A helical protein surface that mixes hydrocarbon with charge poses a chemical problem: a binder must cover the nonpolar parts without stranding polar groups away from water. The target here, a SKP1-like protein from Rosoideae, presented such a surface to a 63-residue minibinder. All structures and outcomes were computed rather than measured, so every statement about binding is a prediction from a modeled interface.

Target: MSKVVRLRSSNNEVFEAAECMITMSKTIRTMINRFQDDQVVIIPLERVDSKTLATVREWCENHVTKSTQKQHQFVEGLDVDVLLHLLNTANYLDMKELGDHMREAIAERAQRKALEEIDPRSFHATVF

Starting binder: MSAEEYLRKLFIKSLDEFKKEQPADEIDPEEIEKKAEKIGKDLIEIYRLAERRVREELRRRRR

Here is the predicted structure of the unmutated complex.
């Protein structure tokens, strides 16, 4: 019999925990084990707001469905400040794959800055 | 701005966000130190990944 797991955000919004989030978050799994006797578990995530949880959920769904192109487009559309926030969230929730991806995404943004430094003219728009 | 400066700014921002999440009268120096250590490890790994990406890109551009 499956336990019902829900997440409560820092702004007190409650969501049903997606299976992919439970699978990928060691912190969520550890918290579930604390409530072994309950059929319904509400996991308070005091450092993650509801917008961030929704973003993490979408990342997890793309990951589980192996939608590599969708995942790339999703992450590319995020501002670097959001990427950094997601990295900190991944550290808080102990989500290795999310953390690895955020480090790679931020490194890609830093790569762009480094290439501008080496050859700023390589980004110059030139009529062919 | 350089890639090192870019990453340093991200480090500072991450630590500042952590400090803002703490109640002012409950800031634990040990928790700040642990967070800074984790952020530092992330910064080092990101820097290494960025260096690798730059080397690979420059290799692609050679003939």
């Amino acid at each position: 019999m499956s336990k019902v797991v829900r997440l409560r955000s820092s702004n007190n919004e409650v969501f049903e925990a997606a299976e992919c989030m439970i699978t990928m978050s060691k912190t969520i799994r550890t918290m579930i084990n604390r409530f072994q006797d309950d059929q319904v578990v509400i996991i308070p995530l005091e450092r993650v707001d509801s917008k961030t949880l929704a973003t993490v959920r979408e990342w997890c769904e793309n990951h589980v469905t192996k939608s590599t192109q969708k995942q790339h487009q999703f992450v590319e559309g995020l501002d670097v400040d959001v990427l950094l926030h997601l990295l900190n969230t991944a550290n808080y929730l102990d989500m290795k794959e999310l953390g690895d991806h955020m480090r790679e995404a931020i490194a890609e943004r830093a790569q762009r800055k480094a290439l501008e430094e080496i050859d700023p003219r390589s980004f110059h728009a030139t009529v062919f | 701005m350089s890639a090192e400066e870019y990453l340093r700014k991200l480090f500072i921002k991450s630590l500042d966000e952590f400090k803002k999440e703490q109640p002012a009268d409950e800031i634990d120096p040990e928790e700040i130190e642990k967070k800074a250590e984790k952020i530092g490890k992330d910064l080092i790994e990101i820097y290494r990944l960025a260096e690798r990406r730059v080397r690979e890109e420059l290799r692609r551009r050679r003939r």

Each step made one or two swaps in the parent, the best binder up to that point.

## Step 1: Ser14

The modeled complex suggested that S14Q left binding about unchanged. In helix 1, Ser14 had rested against target Leu84 and hydrogen-bonded to target Asn88. The longer glutamine only grazed Asn88, so that bond appeared dispensable. The parent was kept.

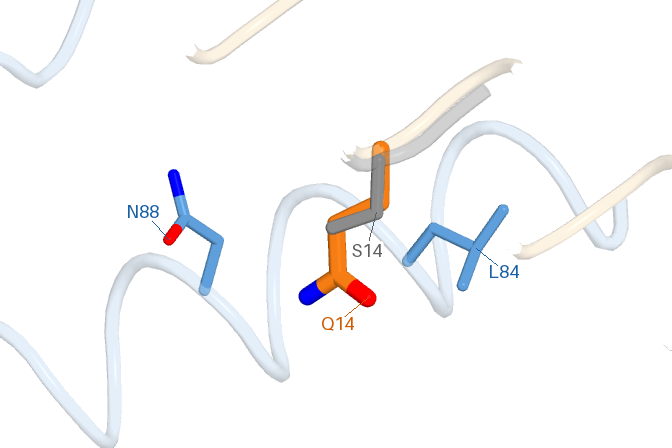
S14Q beside target Leu84 and Asn88, with the old side chain gray, the new one orange and target residues blue. Only one of the repeated predictions is pictured each time, with dashes for its possible hydrogen bonds; the description keeps to bonds found in a majority of the models.

## Step 2: Leu10

With L10Y, predicted binding fell sharply. Leu10 had nestled against target Val80 and Leu84, whereas the tyrosine variant could not be placed reliably. A rigid, hydroxyl-bearing ring probably fitted this aliphatic patch poorly, and leucine stayed.

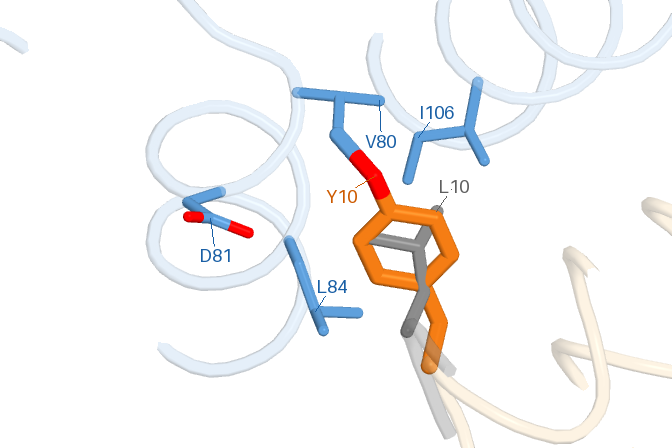
L10Y with target Val80, Asp81, Leu84 and Ile106.

## Step 3: Leu7 and Ala50

Against L7I with A50G, the parent was predicted to be much the better binder. Leu7 had touched target Ala110, and Ala50, in helix 2, target Ala107. The variant had no dependable binding mode. Isoleucine branches near the backbone and glycine destabilizes helices, so either could have been responsible. Both were dropped.

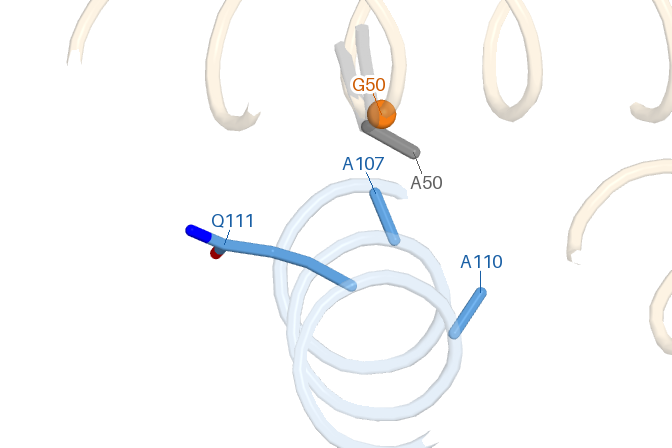
A50G with target Ala107, Ala110 and Gln111.

## Step 4: Ser14

S14L made the binder a looser predicted partner and was discarded. Leucine kept the contact with target Leu84 but lost the bond to Asn88. Elsewhere, binder Glu21 gained a backbone hydrogen bond with target Arg47, and binder Tyr6 left target Val80. Since glutamine had been tolerated without the Asn88 bond, polarity may have mattered more than the bond itself.

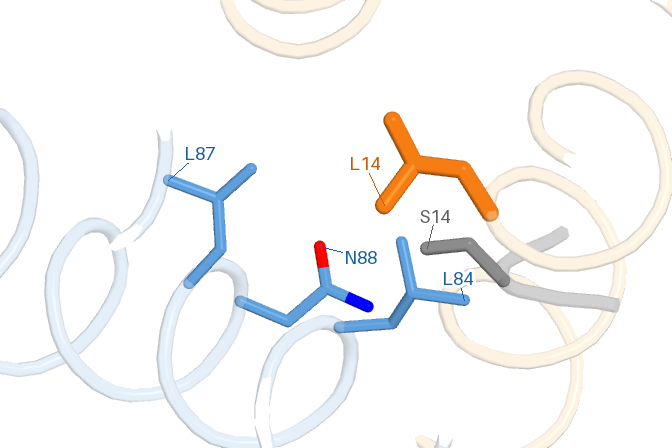
S14L with target Leu84, Leu87 and Asn88.

## Step 5: Arg53

R53E was examined next, and it greatly diminished predicted binding. Arg53 had formed a salt bridge with target Glu104 and lain along Ala107, Glu108 and Gln111. Glutamate retained only the last two contacts. Losing the bridge and placing an acid near two target acids probably explained the loss. Arginine stayed.

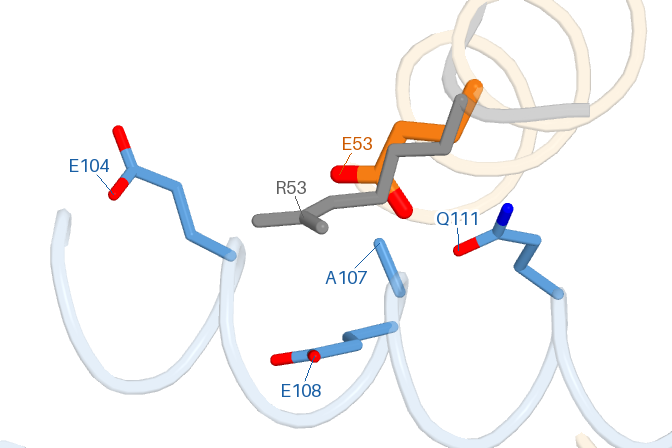
R53E with target Glu104, Ala107, Glu108 and Gln111.

## Step 6: Tyr6 and Lys38

Modeling suggested that Y6F with K38Q tightened binding. Phenylalanine kept tyrosine's contacts with target Val80, Arg109, Ala110 and Lys113 while shedding a hydroxyl. Glutamine, in helix 2, still touched target Asn91 but removed a positive charge near target Arg103. Easier burial of the ring, relief of repulsion, or both could have helped. This variant became the parent.

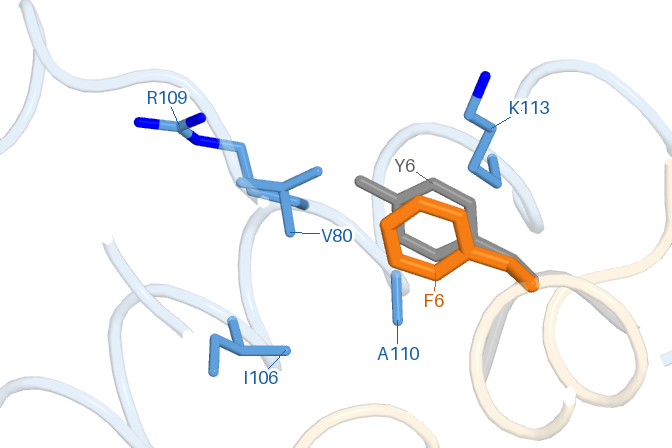
Y6F with target Val80, Ile106, Arg109, Ala110 and Lys113.

## Step 7: Ser2

With S2T, predicted binding stayed about level. Ser2, in the N-terminal loop, had shared a backbone hydrogen bond with target Glu117, which threonine merely brushed. This peripheral bond seemed to contribute little, and serine remained.

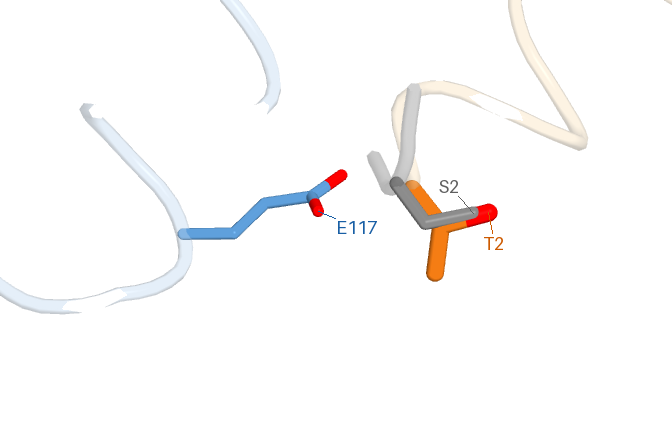
S2T beside target Glu117.

## Step 8: Glu45

The E45S variant roughly matched the parent in predicted binding. Glu45, in helix 2, had leaned on target Arg103, which the shorter serine scarcely reached. Binder Asp42 may already have supplied enough countercharge. The swap was not adopted.

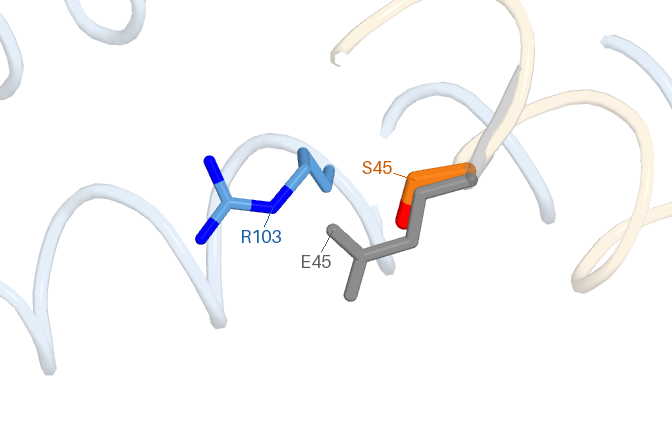
E45S beside target Arg103.

## Step 9: Phe6

F6W gave the target a tighter predicted partner. Tryptophan met the same target residues, Val80, Arg109, Ala110 and Lys113, and its broader ring plausibly covered more of their hydrocarbon. Binder Phe11 also reached target Leu84, and binder Arg53 gained a hydrogen bond to target Gln111. The swap was carried forward.

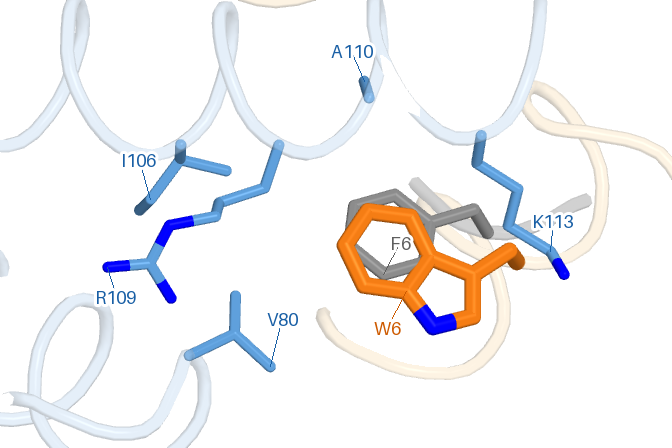
F6W with target Val80, Ile106, Arg109, Ala110 and Lys113.

## Step 10: Leu49

When L49W was examined, predicted binding was greatly diminished. Leu49, in helix 2, had fitted against target Arg103, Glu104 and Ala107. Tryptophan lost Arg103, and neighboring binder Arg53 left Ala107, although it gained a salt bridge with target Glu108. The bulky ring probably disturbed close packing here. Leucine was retained.

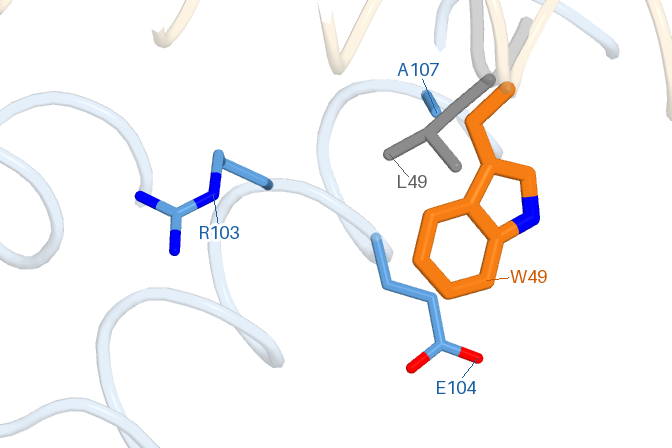
L49W with target Arg103, Glu104 and Ala107.

## Step 11: Met1

The model suggested that M1D made little difference to binding. The terminal methionine had skimmed target Lys113 and Glu117, while aspartate made a backbone hydrogen bond with Lys113. Such an exposed bond may gain little over bonding to water. The parent stood.

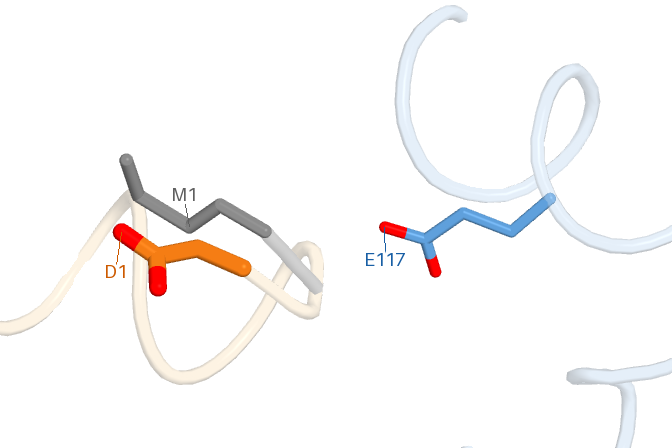
M1D beside target Glu117.

## Step 12: Ile46 and Val54

With I46D and V54W together, predicted binding dropped steeply. In helix 2, Ile46 had covered target Arg103, Ile106 and Ala107. Aspartate formed a salt bridge with Arg103 but abandoned the two nonpolar residues. Tryptophan added target Leu115 to valine's contact with Gln111. The binder shifted, pulling its Leu7 and Leu10 off target Ala110 and Leu84. Lost hydrophobic packing was a plausible cause, but the swaps were not separated, and neither was kept.

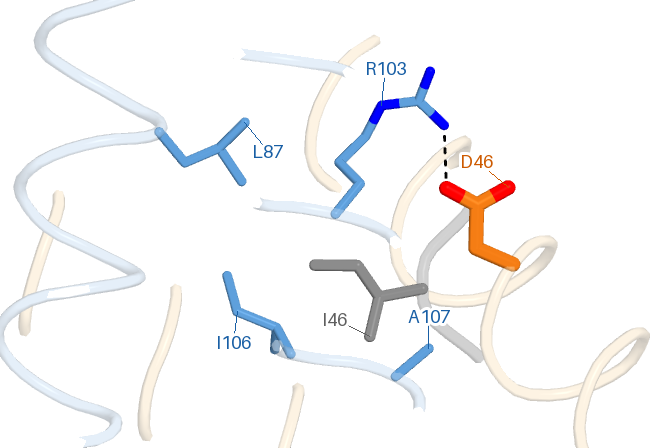
I46D with target Leu87, Arg103, Ile106 and Ala107.

## Step 13: Leu7

Against L7D, the parent was by far the better predicted binder and was kept. Leucine had covered target Ala110, whereas the aspartate variant yielded no trustworthy complex. Burying a carboxylate against a methyl group would probably cost hydration with nothing in return.

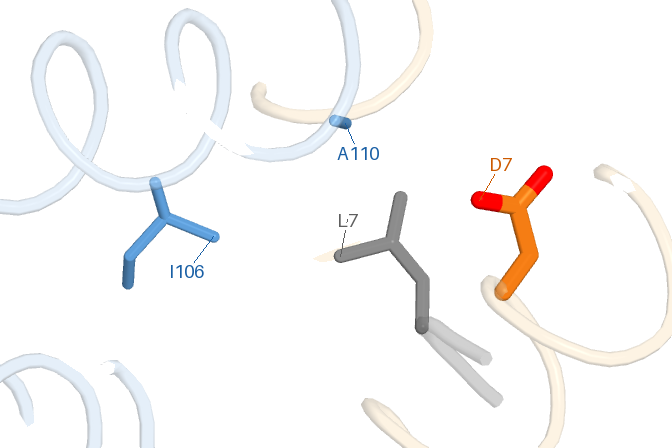
L7D with target Ile106 and Ala110.

## Step 14: Leu58

L58V left the binder an essentially unchanged predicted partner. Near the end of helix 2, leucine had touched target Leu115, while the smaller valine only grazed Ile118. Packing at this edge appeared optional. The parent remained.

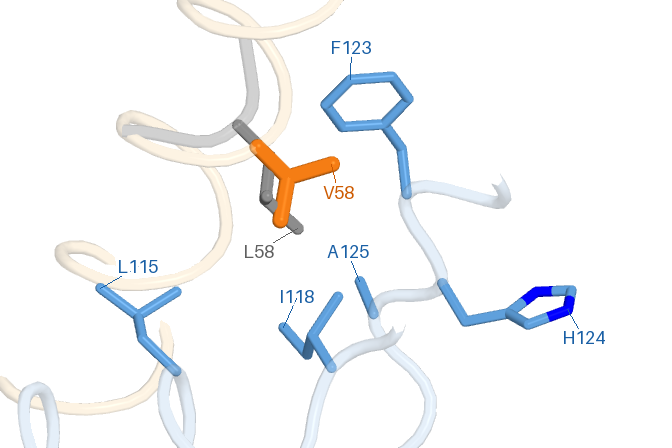
L58V with target Leu115, Ile118, Phe123, His124 and Ala125.

## Step 15: Ala3 and Lys35

A3R and K35R were examined together, and predicted binding was much reduced. Early in helix 1, Ala3 had touched target Lys113 and Ala114, whereas arginine met Ala110 and Ala114. In helix 2, Arg35 touched target Asn88 without lysine's hydrogen bond. Binder Leu10 also lost target Leu84. A large cation near Lys113 may have been unfavorable, but the cause was unresolved. Both swaps were dropped.

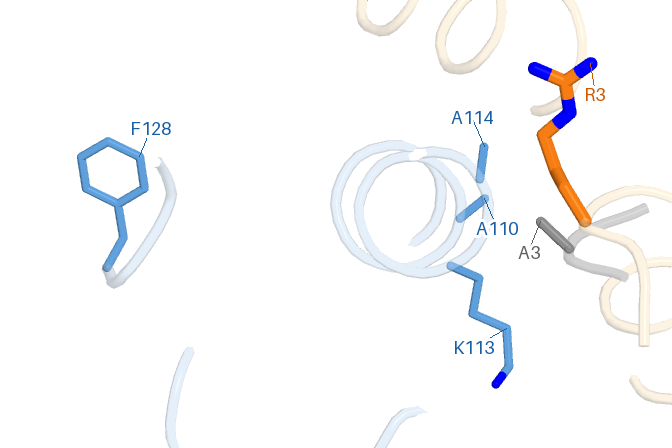
A3R with target Ala110, Lys113, Ala114 and Phe128.

## Step 16: Ala3

The modeled complex suggested that A3V hardly changed binding. Like arginine, valine met target Ala110 and Ala114. Binder Lys35 again lost its bond to target Asn88, so these changes alone seemed insufficient to explain step 15. Binder Leu7 and Phe11 also lost their target contacts without evident cost. Alanine stayed.

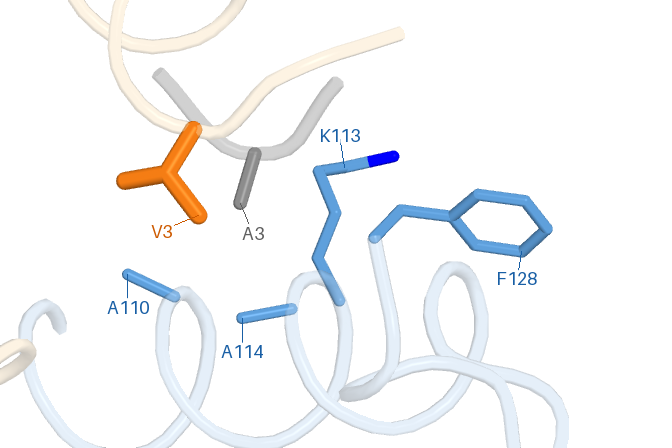
A3V with target Ala110, Lys113, Ala114 and Phe128.

## Step 17: Ile39

With I39L, predicted binding rose. Ile39, in helix 2, had made no consistent target contact, and leucine only brushed target Leu84 and Asn88. Binder Leu10 gained target Asp81, while binder Glu45 left target Arg103. These small changes did not explain the gain, though leucine's greater helix propensity may have helped. The swap was kept.

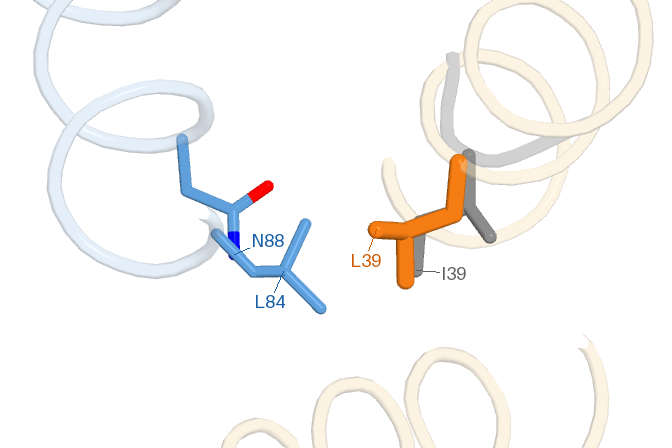
I39L with target Leu84 and Asn88.

## What the target wanted

The best design carried Y6W, K38Q and I39L, and was predicted to bind far better than the starting binder.

Final binder: MSAEEWLRKLFIKSLDEFKKEQPADEIDPEEIEKKAEQLGKDLIEIYRLAERRVREELRRRRR

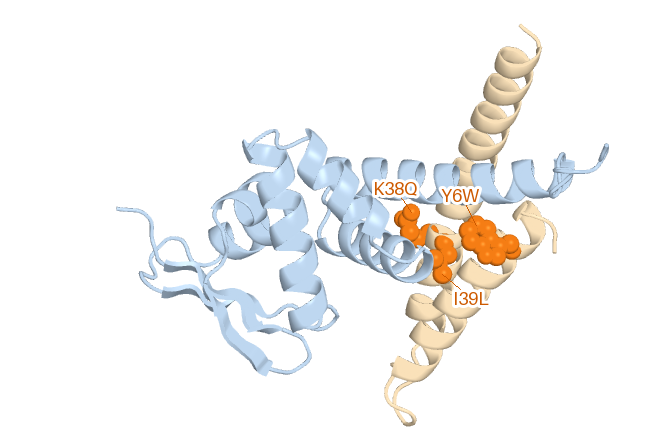
The final complex, with the target pale blue, the binder pale orange and side chains that differ from the start as orange spheres.

On helix 1, the predictions favored a broad aromatic at position 6, against target Val80, Arg109, Ala110 and Lys113. They favored leucines at 7 and 10 over target Ala110 and the Val80–Leu84 patch, and a polar residue at 14 beside target Asn88.

On helix 2, the preferred model placed compact nonpolar Ile46, Leu49 and Ala50 around target Ala107, with leucine at 39. Arg53 paired with target Glu104, while Asp42, never varied, and neutral Gln38 served the target's Asn91–Arg103 region. The preferences at 38, 46 and 50 rested only on paired swaps. Positions 1, 2, 45 and 58 tolerated the changes tried, as did position 3 with valine.

The predictions argued against acids at 7 and 53, large rings at 10 and 49, leucine at 14, and probably trading nonpolar packing at 46 for a salt bridge.